Antibody Fv variants against an Alicyclobacillus winged helix-turn-helix protein

The binder covers a surface made of two helical stretches, the loop between them and a neighboring pair of strands, where hydrophobic side chains lie among histidines and charged residues. This surface belongs to the target, a winged helix-turn-helix domain-containing protein from Alicyclobacillus. The binder is an antibody Fv with a heavy chain (HC) and a light chain (LC).

Target sequence: MDTNFTQVALRPGLVLDFHREELVQDGLSVSLSKIQFRILHLLALHLGHPVRTDDIIEYAWGKERNISRSELYVYISRLRARVGDNPYSPKLIISIRGLGYLLRSEMEKSS

Starting design: VH: QVQLVQSGAEVKKPGASVKVSCKASGYVSDDDLAHWVRQAPGQGLEWVGWILPSQDLTFYAQKFRGRVTMTRDTSISTAYMELSRLRSDDTAVYYCARVPVPRPGKKMSSPPWGRGTLVTVSS VL: QAVLTQPPSVSGAPGQRVTISCTGSSSGISVLGLVHWYQQLPGTAPKLLIYEASKRPSGVPDRFSGSKSGTSASLAITGLQAEDEADYYCQSRDLSLYSKVFGGGTQLTVL

Structure prediction before any mutation:
């Protein structure tokens, strides 16, 4: 039920805090919109495993919102920029074509 | 009621390779992950990795990176795990499971598991 | 690398309640993401018993329950039955690695 006391180190100096609902870069809070946090939170709960587009949309915007895949793509692009992920060669937020997105930590060696 | 049929037991020498198969005898989605988990005799469970058959996407536990290769043949609903440069401590039962990509907030059924494939590595 | 610690064994009489703990290692950063529990009956493959800390798959009796608090998770079994005699494993994710991590297992004996 309560997953909010877990932190995820995404890369050196970058941590997502589930409990405080904040992203921390080098000890300082980085602002995220509510939608941005919910997207990143769901992906981090499933770190290293894909999450379906429809489930990301439902988690972030709720079941009754009609958010398109194109709209999610824009949010992902902005989230990549916020976390310092390269949009042309992403290492943190990876697109899985026809399925959804996967969050990886740069704290690991390649796998 | 899907059954996962794994290939038979294998006896190997150190330095060899082994390839274990896991075939679904019913419908499984190619979007269902094929996880591999091993268990040395008298020991606990150890995750080896997964493959997403629809994307040919793999993710291996760091301990096995460089020695394990997971592949699939979606035309026959079969996932494979190959482990190379075998050592005696690779002796284990190797299980496969077909697990849907997680659906947060959705109820899930118990995923099917294979019965395991014993791989024995001895000189 | 993170470690999930479980007691090696627990025991109980039929009808009693037992609990099995699962505690993550690490000072300052917990590795507990979504916690799952598996039951392994003697001579069989593991079976998913609890997922996402407290949810039961279809077919798992409600006398099995799970909870999570801080860096610890707990599996509770009420109304203990002889058929519950098995090994139980918690599983979560190393927040600094992409590996799924199993606890060392707990052997439940029904007296």
């Amino acid at each position: 039920m309560d997953t909010n006391f877990t932190q995820v180190a995404l890369r050196p100096g970058l941590v997502l805090d589930f409990h405080r609902e904040e992203l921390v870069q080098d000890g300082l809070s980085v602002s995220l919109s509510k939608i941005q946090f919910r997207i990143l939170h769901l992906l981090a709960l499933h770190l290293g495993h894909p999450v379906r587009t429809d489930d990301i949309i439902e988690y972030a915007w709720g079941k009754e919102r009609n958010i398109s895949r194109s709209e999610l793509y824009v949010y992902i692009s902005r989230l990549r920029a916020r976390v310092g992920d390269n949009p042309y060669s992403p290492k943190l937020i990876i697109s899985i074509r026809g399925l959804g997105y996967l969050l990886r930590s740069e704290m690991e060696k390649s796998s | 009621q899907v059954q996962l049929v794994q290939s038979g037991a294998e006896v190997k020498k150190p330095g060899a390779s082994v390839k274990v198969s896991c075939k679904a005898s019913g419908y499984v989605s190619d979007d269902d992950l094929a996880h591999w988990v091993r268990q040395a005799p008298g020991q606990g469970l150890e995750w080896v990795g997964w493959i997403l058959p629809s994307q040919d996407l793999t993710f291996y536990a760091q301990k096995f990176r460089g020695r394990v290769t997971m592949t699939r043949d979606t035309s026959i609903s079969t996932a494979y795990m190959e482990l190379s440069r075998l050592r005696s401590d690779d002796t284990a039962v190797y299980y496969c499971a077909r697990v849907p990509v997680p659906r947060p907030g959705k109820k899930m059924s118990s995923p099917p598991w294979g019965r395991g494939t014993l791989v024995t590595v001895s000189s | 690398q993170a470690v999930l610690t479980q007691p090696p064994s627990v025991s109980g009489a039929p009808g009693q309640r037992v609990t099995i703990s699962c505690t993550g290692s690490s000072s300052g950063i917990s590795v507990l993401g979504l916690v799952h529990w598996y039951q392994q009956l003697p001579g069989t493959a593991p079976k998913l018993l609890i997922y996402e800390a407290s949810k039961r798959p279809s077919g798992v009796p409600d006398r099995f329950s799970g909870s999570k608090s801080g860096t610890s998770a707990s599996l509770a079994i009420t109304g203990l039955q002889a058929e519950d005699e098995a090994d139980y494993y918690c599983q979560s994710r190393d927040l600094s690695l992409y590996s799924k991590v199993f606890g060392g297992g707990t052997q439940l004996t029904v007296l």

All structures here are predicted, and each mutation's effect is inferred from the modelled interface rather than measured. Numbering runs sequentially along each chain, not by an antibody scheme. Binder residues carry HC or LC, and residues without either prefix belong to the target.

In the starting design, CDR-H2 sets HC W50 against H49, P50 and L102, and HC Q55 against I96. CDR-H3 offers HC R103 and HC K106 to the acidic patch formed by D55 and E58, while CDR-L3 reaches L47, H49 and residues near the target's C-terminus.

LC R93M, in CDR-L3, gives a poorer predicted binder than the starting design. The arginine lies against L47 and hydrogen bonds to its backbone. Methionine is also long and flexible but cannot donate that bond, which suggests that the polar, charged tip matters. The variant cannot be placed reliably on the target, so its new contacts are unknown. The arginine stays.

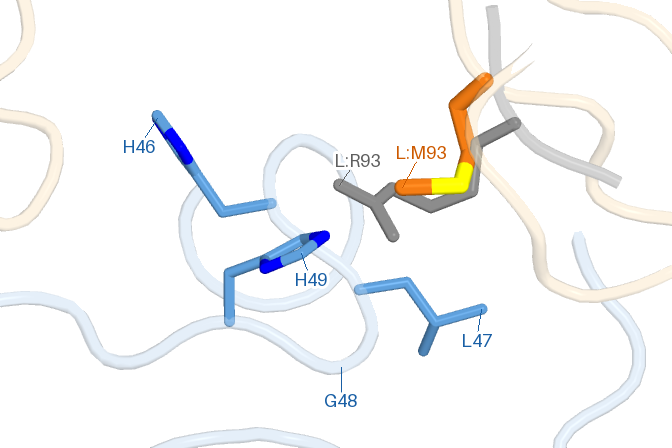
LC R93M near target H46, L47, G48 and H49, with the old side chain in gray, the new one in orange and target residues in blue. Dashes in these pictures mark polar contacts in a single prediction; only those that persist from model to model count as bonds in the text.

With HC D31F in CDR-H1 and HC P104R in CDR-H3, predicted affinity rises sharply. The aspartate only grazes R52 and L99, whereas the phenylalanine rests on G98 and L99, a nonpolar spot suited to an aromatic ring. The proline sits against L42, H46 and D55; the arginine keeps only D55 and adds a hydrogen bond to it through its own backbone.

The pose also shifts. HC L33 settles onto H49 and P50 and HC L52 onto I96, while HC W50 loses its packing with H49, HC P102 with H46 and HC R103 with D55. Better hydrophobic coverage may explain the gain, but neither mutation can be credited alone. Both are carried forward in the best design so far.

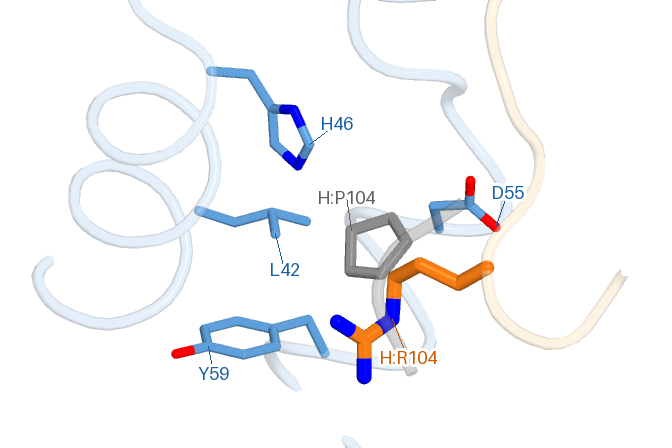
HC P104R with target L42, H46, D55 and Y59.

Combining HC L52R in CDR-H2 with HC R104G is predicted to destabilize the complex severely. In the best design so far, the leucine covers I96 and the arginine lies against D55. The variant has no dependable pose, so any explanation rests on chemistry: a charge beside I96 may be costly to bury, and glycine may loosen CDR-H3. Either could be responsible, and neither is kept.

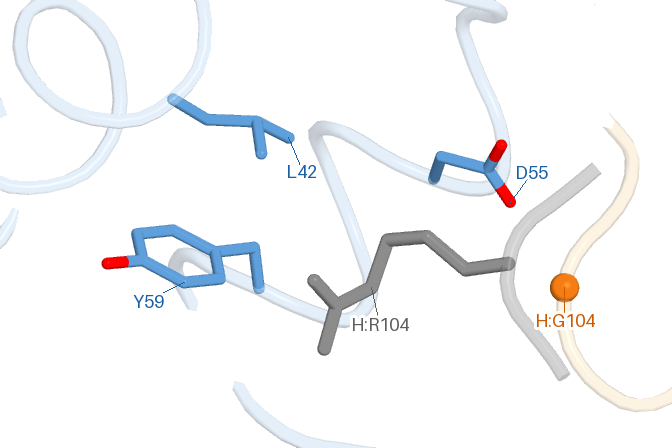
HC R104G, with the variant laid onto the earlier design's pose, beside target L42, D55 and Y59.

HC L57W, in CDR-H2, makes a much poorer predicted binder. The leucine sits at the fringe of I94, I96 and L102. Tryptophan reaches I94 and HC Q55 gains contact with R97, but HC L33 leaves P50, HC L52 leaves I96, and HC Q55 loses its hydrogen bond to the S95 backbone. The large ring seems to make its own contact by displacing its neighbors. Leucine is retained.

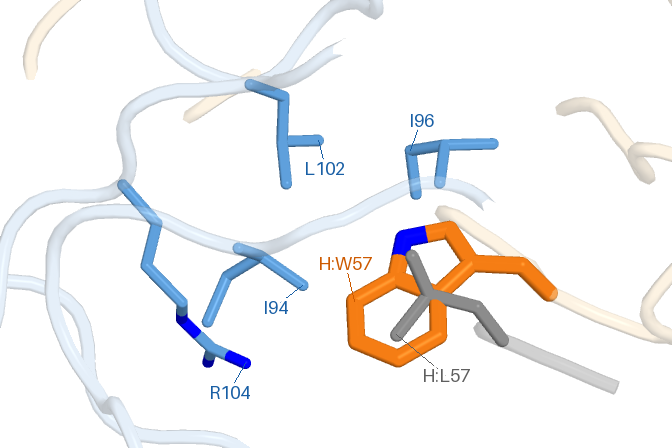
HC L57W with target I94, I96, L102 and R104.

Predicted affinity is higher with LC Y98Q in CDR-L3. The tyrosine lies against L47, S105 and E108. Glutamine keeps L47 and S105, trades E108 for target R104 and hydrogen bonds to the S105 backbone, while LC R93 gains packing against H49. A slim amide appears better placed than a phenol ring to pair with this stretch of main chain. The mutation joins HC D31F and HC P104R in the best design so far.

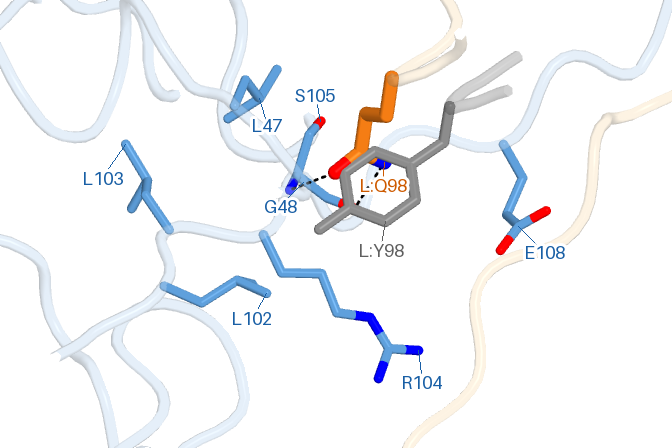
LC Y98Q among target L47, R104, S105 and E108.

LC L95R, in the same loop, leaves predicted affinity about where it is. The leucine touches L47, and the arginine finds no lasting partner. LC R93 meanwhile moves its packing from H46 and H49 to L47, which may make up for the missing leucine. The variant is not carried forward.

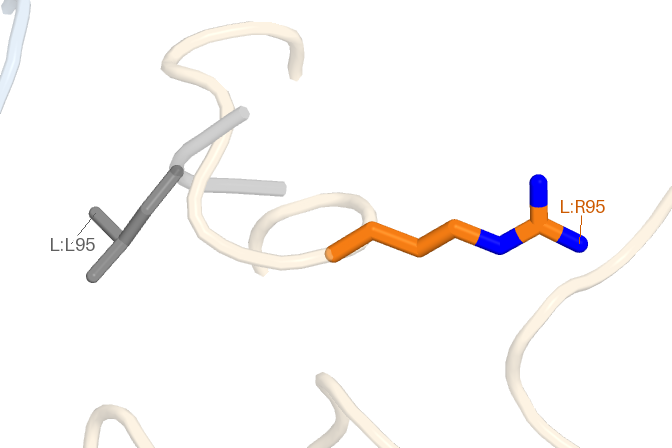
LC L95R, with the old binder laid onto the new pose and no target residue close enough to draw.

When HC P102S in CDR-H3 is paired with LC S96R in CDR-L3, predicted affinity falls. The proline only skims H49, R52 and D55, and its replacement stays loosely near the last two. On the light chain, a faint contact with K109 gives way to an equally faint one with F5. These contacts do not explain the drop. Loss of proline's rigidity is one possibility, but the two effects are not separated, and both mutations are dropped.

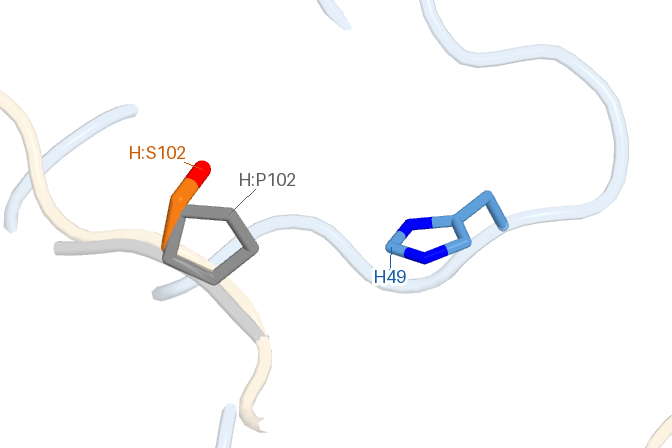
HC P102S beside target H49.

HC W50E, in CDR-H2, is predicted to destabilize the complex. Tryptophan spans P50 and L102, whereas glutamate makes only marginal contact with G48. HC F31 and HC Q55 gain packing on I96, and HC L52 on P50, without making good the loss. A carboxylate is probably a poor substitute for a broad ring over this nonpolar patch, and the tryptophan stays.

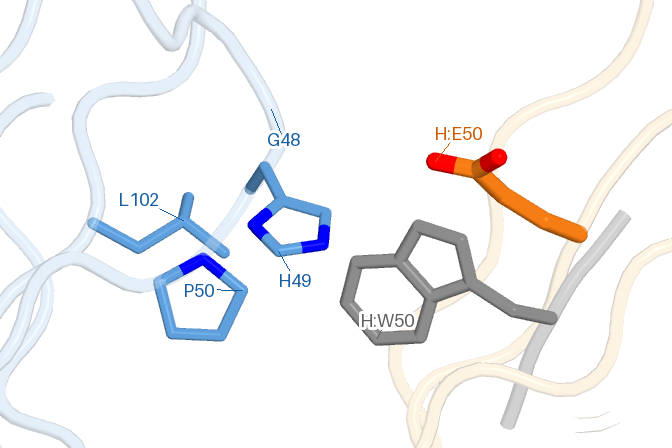
HC W50E with target G48, H49, P50 and L102.

The variant carrying HC L57F and the CDR-L3 mutation LC K100T is a poorer predicted binder than the best design so far. Phenylalanine presses against I94 and I96, which the leucine at most grazes, while threonine, like the lysine, hardly reaches H49. HC W50 gains contact with H49 and HC Q55 with I96 and R97, but HC F31 loses L99, HC L33 loses H49 and HC L52 loses I96. The resemblance to HC L57W suggests crowding by the ring, though the light chain mutation may contribute. Neither is kept.

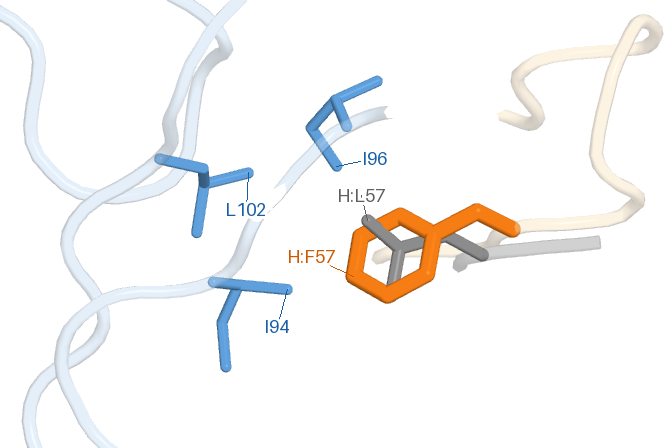
HC L57F with target I94, I96 and L102.

Predicted affinity is lower with LC Q98L. Leucine still meets L47 and S105, and touches E108 in place of target R104, but the hydrogen bond to the S105 backbone is gone. Its partners are those of the earlier tyrosine. Since both residues trail glutamine, the amide's hydrogen bond, perhaps helped by the contact with target R104, is the likely advantage. Glutamine remains.

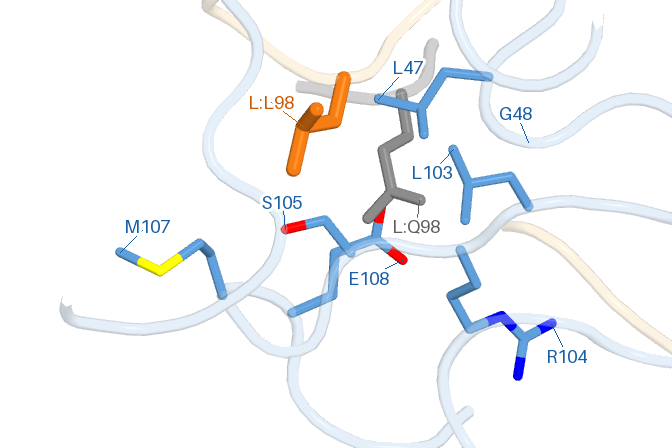
LC Q98L among target L47, R104, S105 and E108.

LC R93K makes little difference to predicted affinity. In the best design so far, the arginine lies against H46 and H49 and hydrogen bonds to both, including the H46 backbone. Lysine keeps the H46 packing and bonds to the L47 backbone instead. Taken with the methionine variant, made on the starting design, this suggests that a positively charged donor matters more than its exact partner. Arginine is retained.

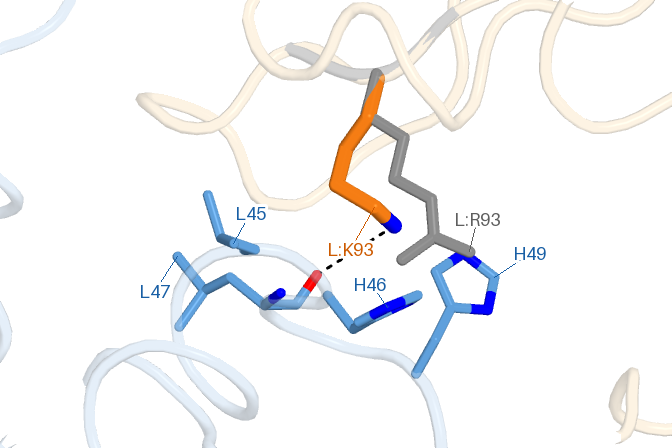
LC R93K with target L45, H46, L47 and H49.

The adjacent CDR-H3 mutations HC P102E and HC R103I make predicted affinity fall steeply. Glutamate remains at the margin of R52 and D55, much as proline does. Isoleucine keeps the arginine's packing on R52 while removing a close approach of like charges, and HC W50 gains a hydrogen bond to the G48 backbone. The contacts therefore do not account for the loss. A more negative loop may be unwelcome near D54, D55 and E58, or the loop may depend on its proline. The pair is set aside.

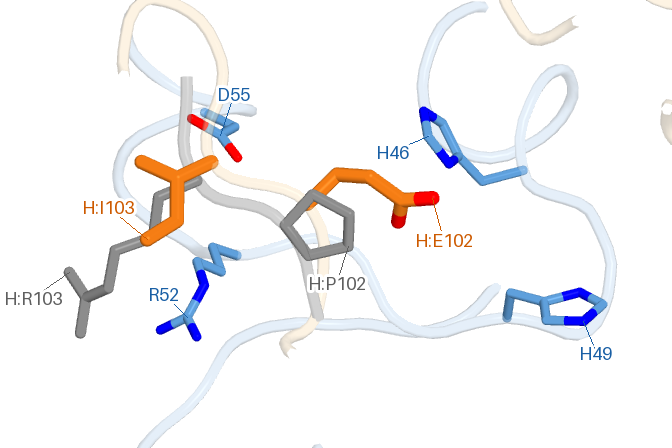
HC R103I and HC P102E with target H46, H49, R52 and D55.

With HC F59E in CDR-H2, predicted affinity is essentially unchanged. The ring rests on G48, L102 and target R104, whereas glutamate only brushes G48 and target R104. HC W50 also loses P50. In apparent compensation, the backbones of HC T58 and HC P102 hydrogen bond to target R104 and R52, respectively, and LC L34 meets L45. The best design so far keeps phenylalanine.

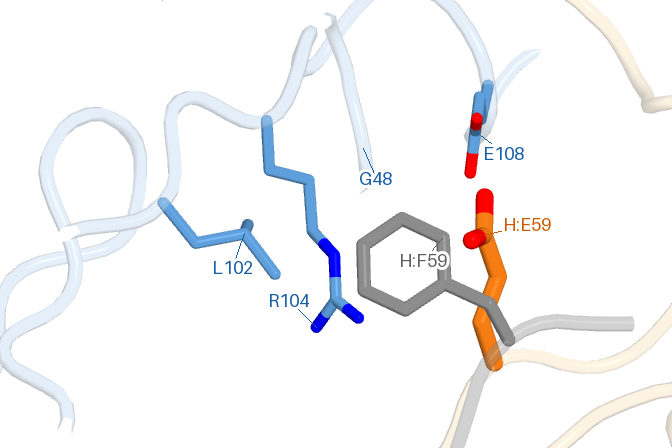
HC F59E with target G48, L102, R104 and E108.

LC I29R, in CDR-L1, is predicted neither to stabilize nor to destabilize the complex appreciably. Isoleucine scarcely reaches Q7, and arginine holds no consistent contact, although LC Q98 picks up G48. The position seems too peripheral for this exchange to matter, and the mutation is not kept.

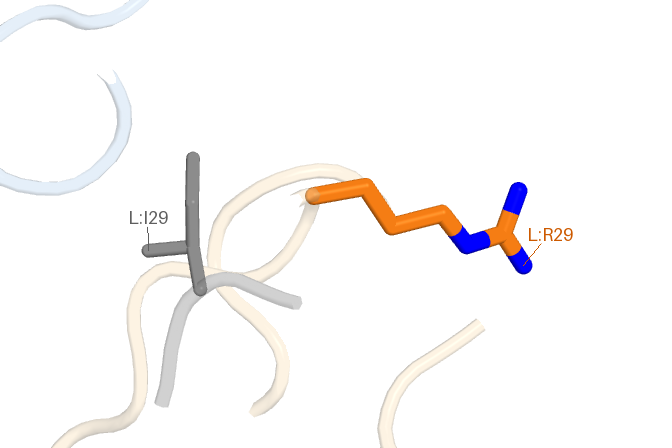
LC I29R, with the old binder laid onto the new pose and no target residue near enough to show.

LC G33D, also in CDR-L1, gives a comparable predicted binder. Neither glycine nor aspartate engages the target persistently, so the added charge presumably has little to attract or repel. Glycine stays.

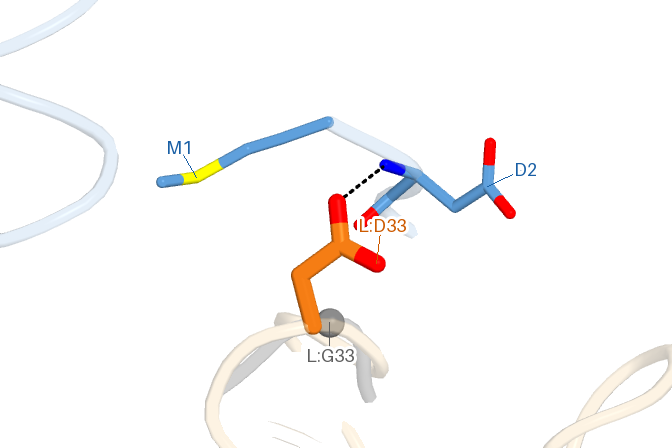
LC G33D with target M1 and D2.

LC K100H, in CDR-L3, is predicted to stabilize the complex. Histidine, like lysine, makes only glancing contact with H49, so the local contacts do not explain the gain. Elsewhere HC F31 adds R97 and LC V31 reaches M1, while LC R93 gives up its packing on H46. A shorter, mostly neutral side chain may let the Fv settle differently, although threonine, tried only alongside HC L57F, offers no independent check. The mutation is carried forward.

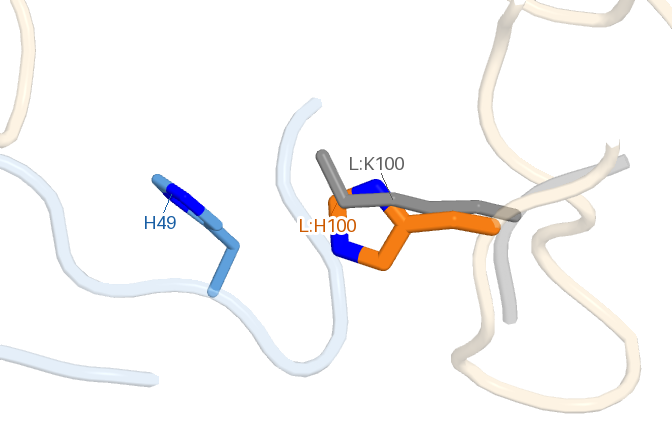
LC K100H beside target H49.

The best design overall carries HC D31F, HC P104R, LC Y98Q and LC K100H. It is a far better predicted binder than the starting design, and its interface is modelled with confidence.

Final design: VH: QVQLVQSGAEVKKPGASVKVSCKASGYVSDFDLAHWVRQAPGQGLEWVGWILPSQDLTFYAQKFRGRVTMTRDTSISTAYMELSRLRSDDTAVYYCARVPVPRRGKKMSSPPWGRGTLVTVSS VL: QAVLTQPPSVSGAPGQRVTISCTGSSSGISVLGLVHWYQQLPGTAPKLLIYEASKRPSGVPDRFSGSKSGTSASLAITGLQAEDEADYYCQSRDLSLQSHVFGGGTQLTVL

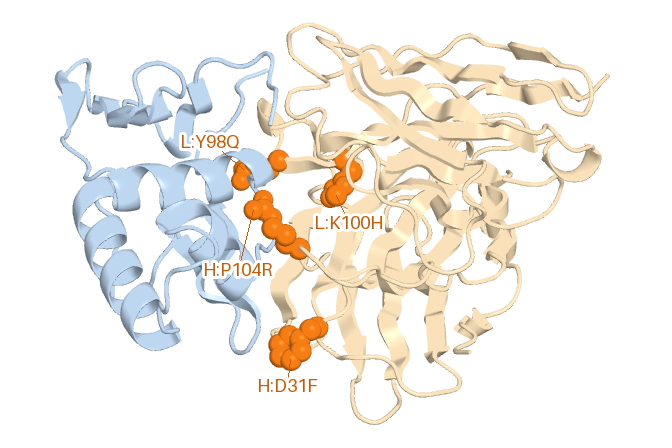
The whole final complex, with the target in pale blue, the binder in pale orange and the side chains that differ from the start as orange spheres.

Against this target, the predictions favor a closely fitted hydrophobic cover over H49, P50 and the strand region from I96 to L102. Aromatic rings at HC 31 and HC 50 supply it, together with HC L33, HC L52 and HC V101, while HC Q55 bonds to the backbone of S95 and R97. They also favor a basic CDR-H3 facing the acidic helix, where in the final model HC R103 forms a salt bridge with D54 and HC R104 with E58. The benefits of HC F31 and HC R104 are established only as a pair. On the light chain, the preferred residues are arginine or lysine at LC 93 beside H46 to H49, glutamine at LC 98 for the S105 backbone, and histidine at LC 100.

The predictions disfavor glutamate at HC 50, a bulky aromatic at HC 57, and nonpolar replacements at LC 93 or LC 98. Paired mutations also caution against putting a charge at HC 52 or removing the proline at HC 102 and the arginines that follow it. HC 59, LC 29, LC 33 and LC 95 each tolerate the charged residue tried there, with no predicted gain.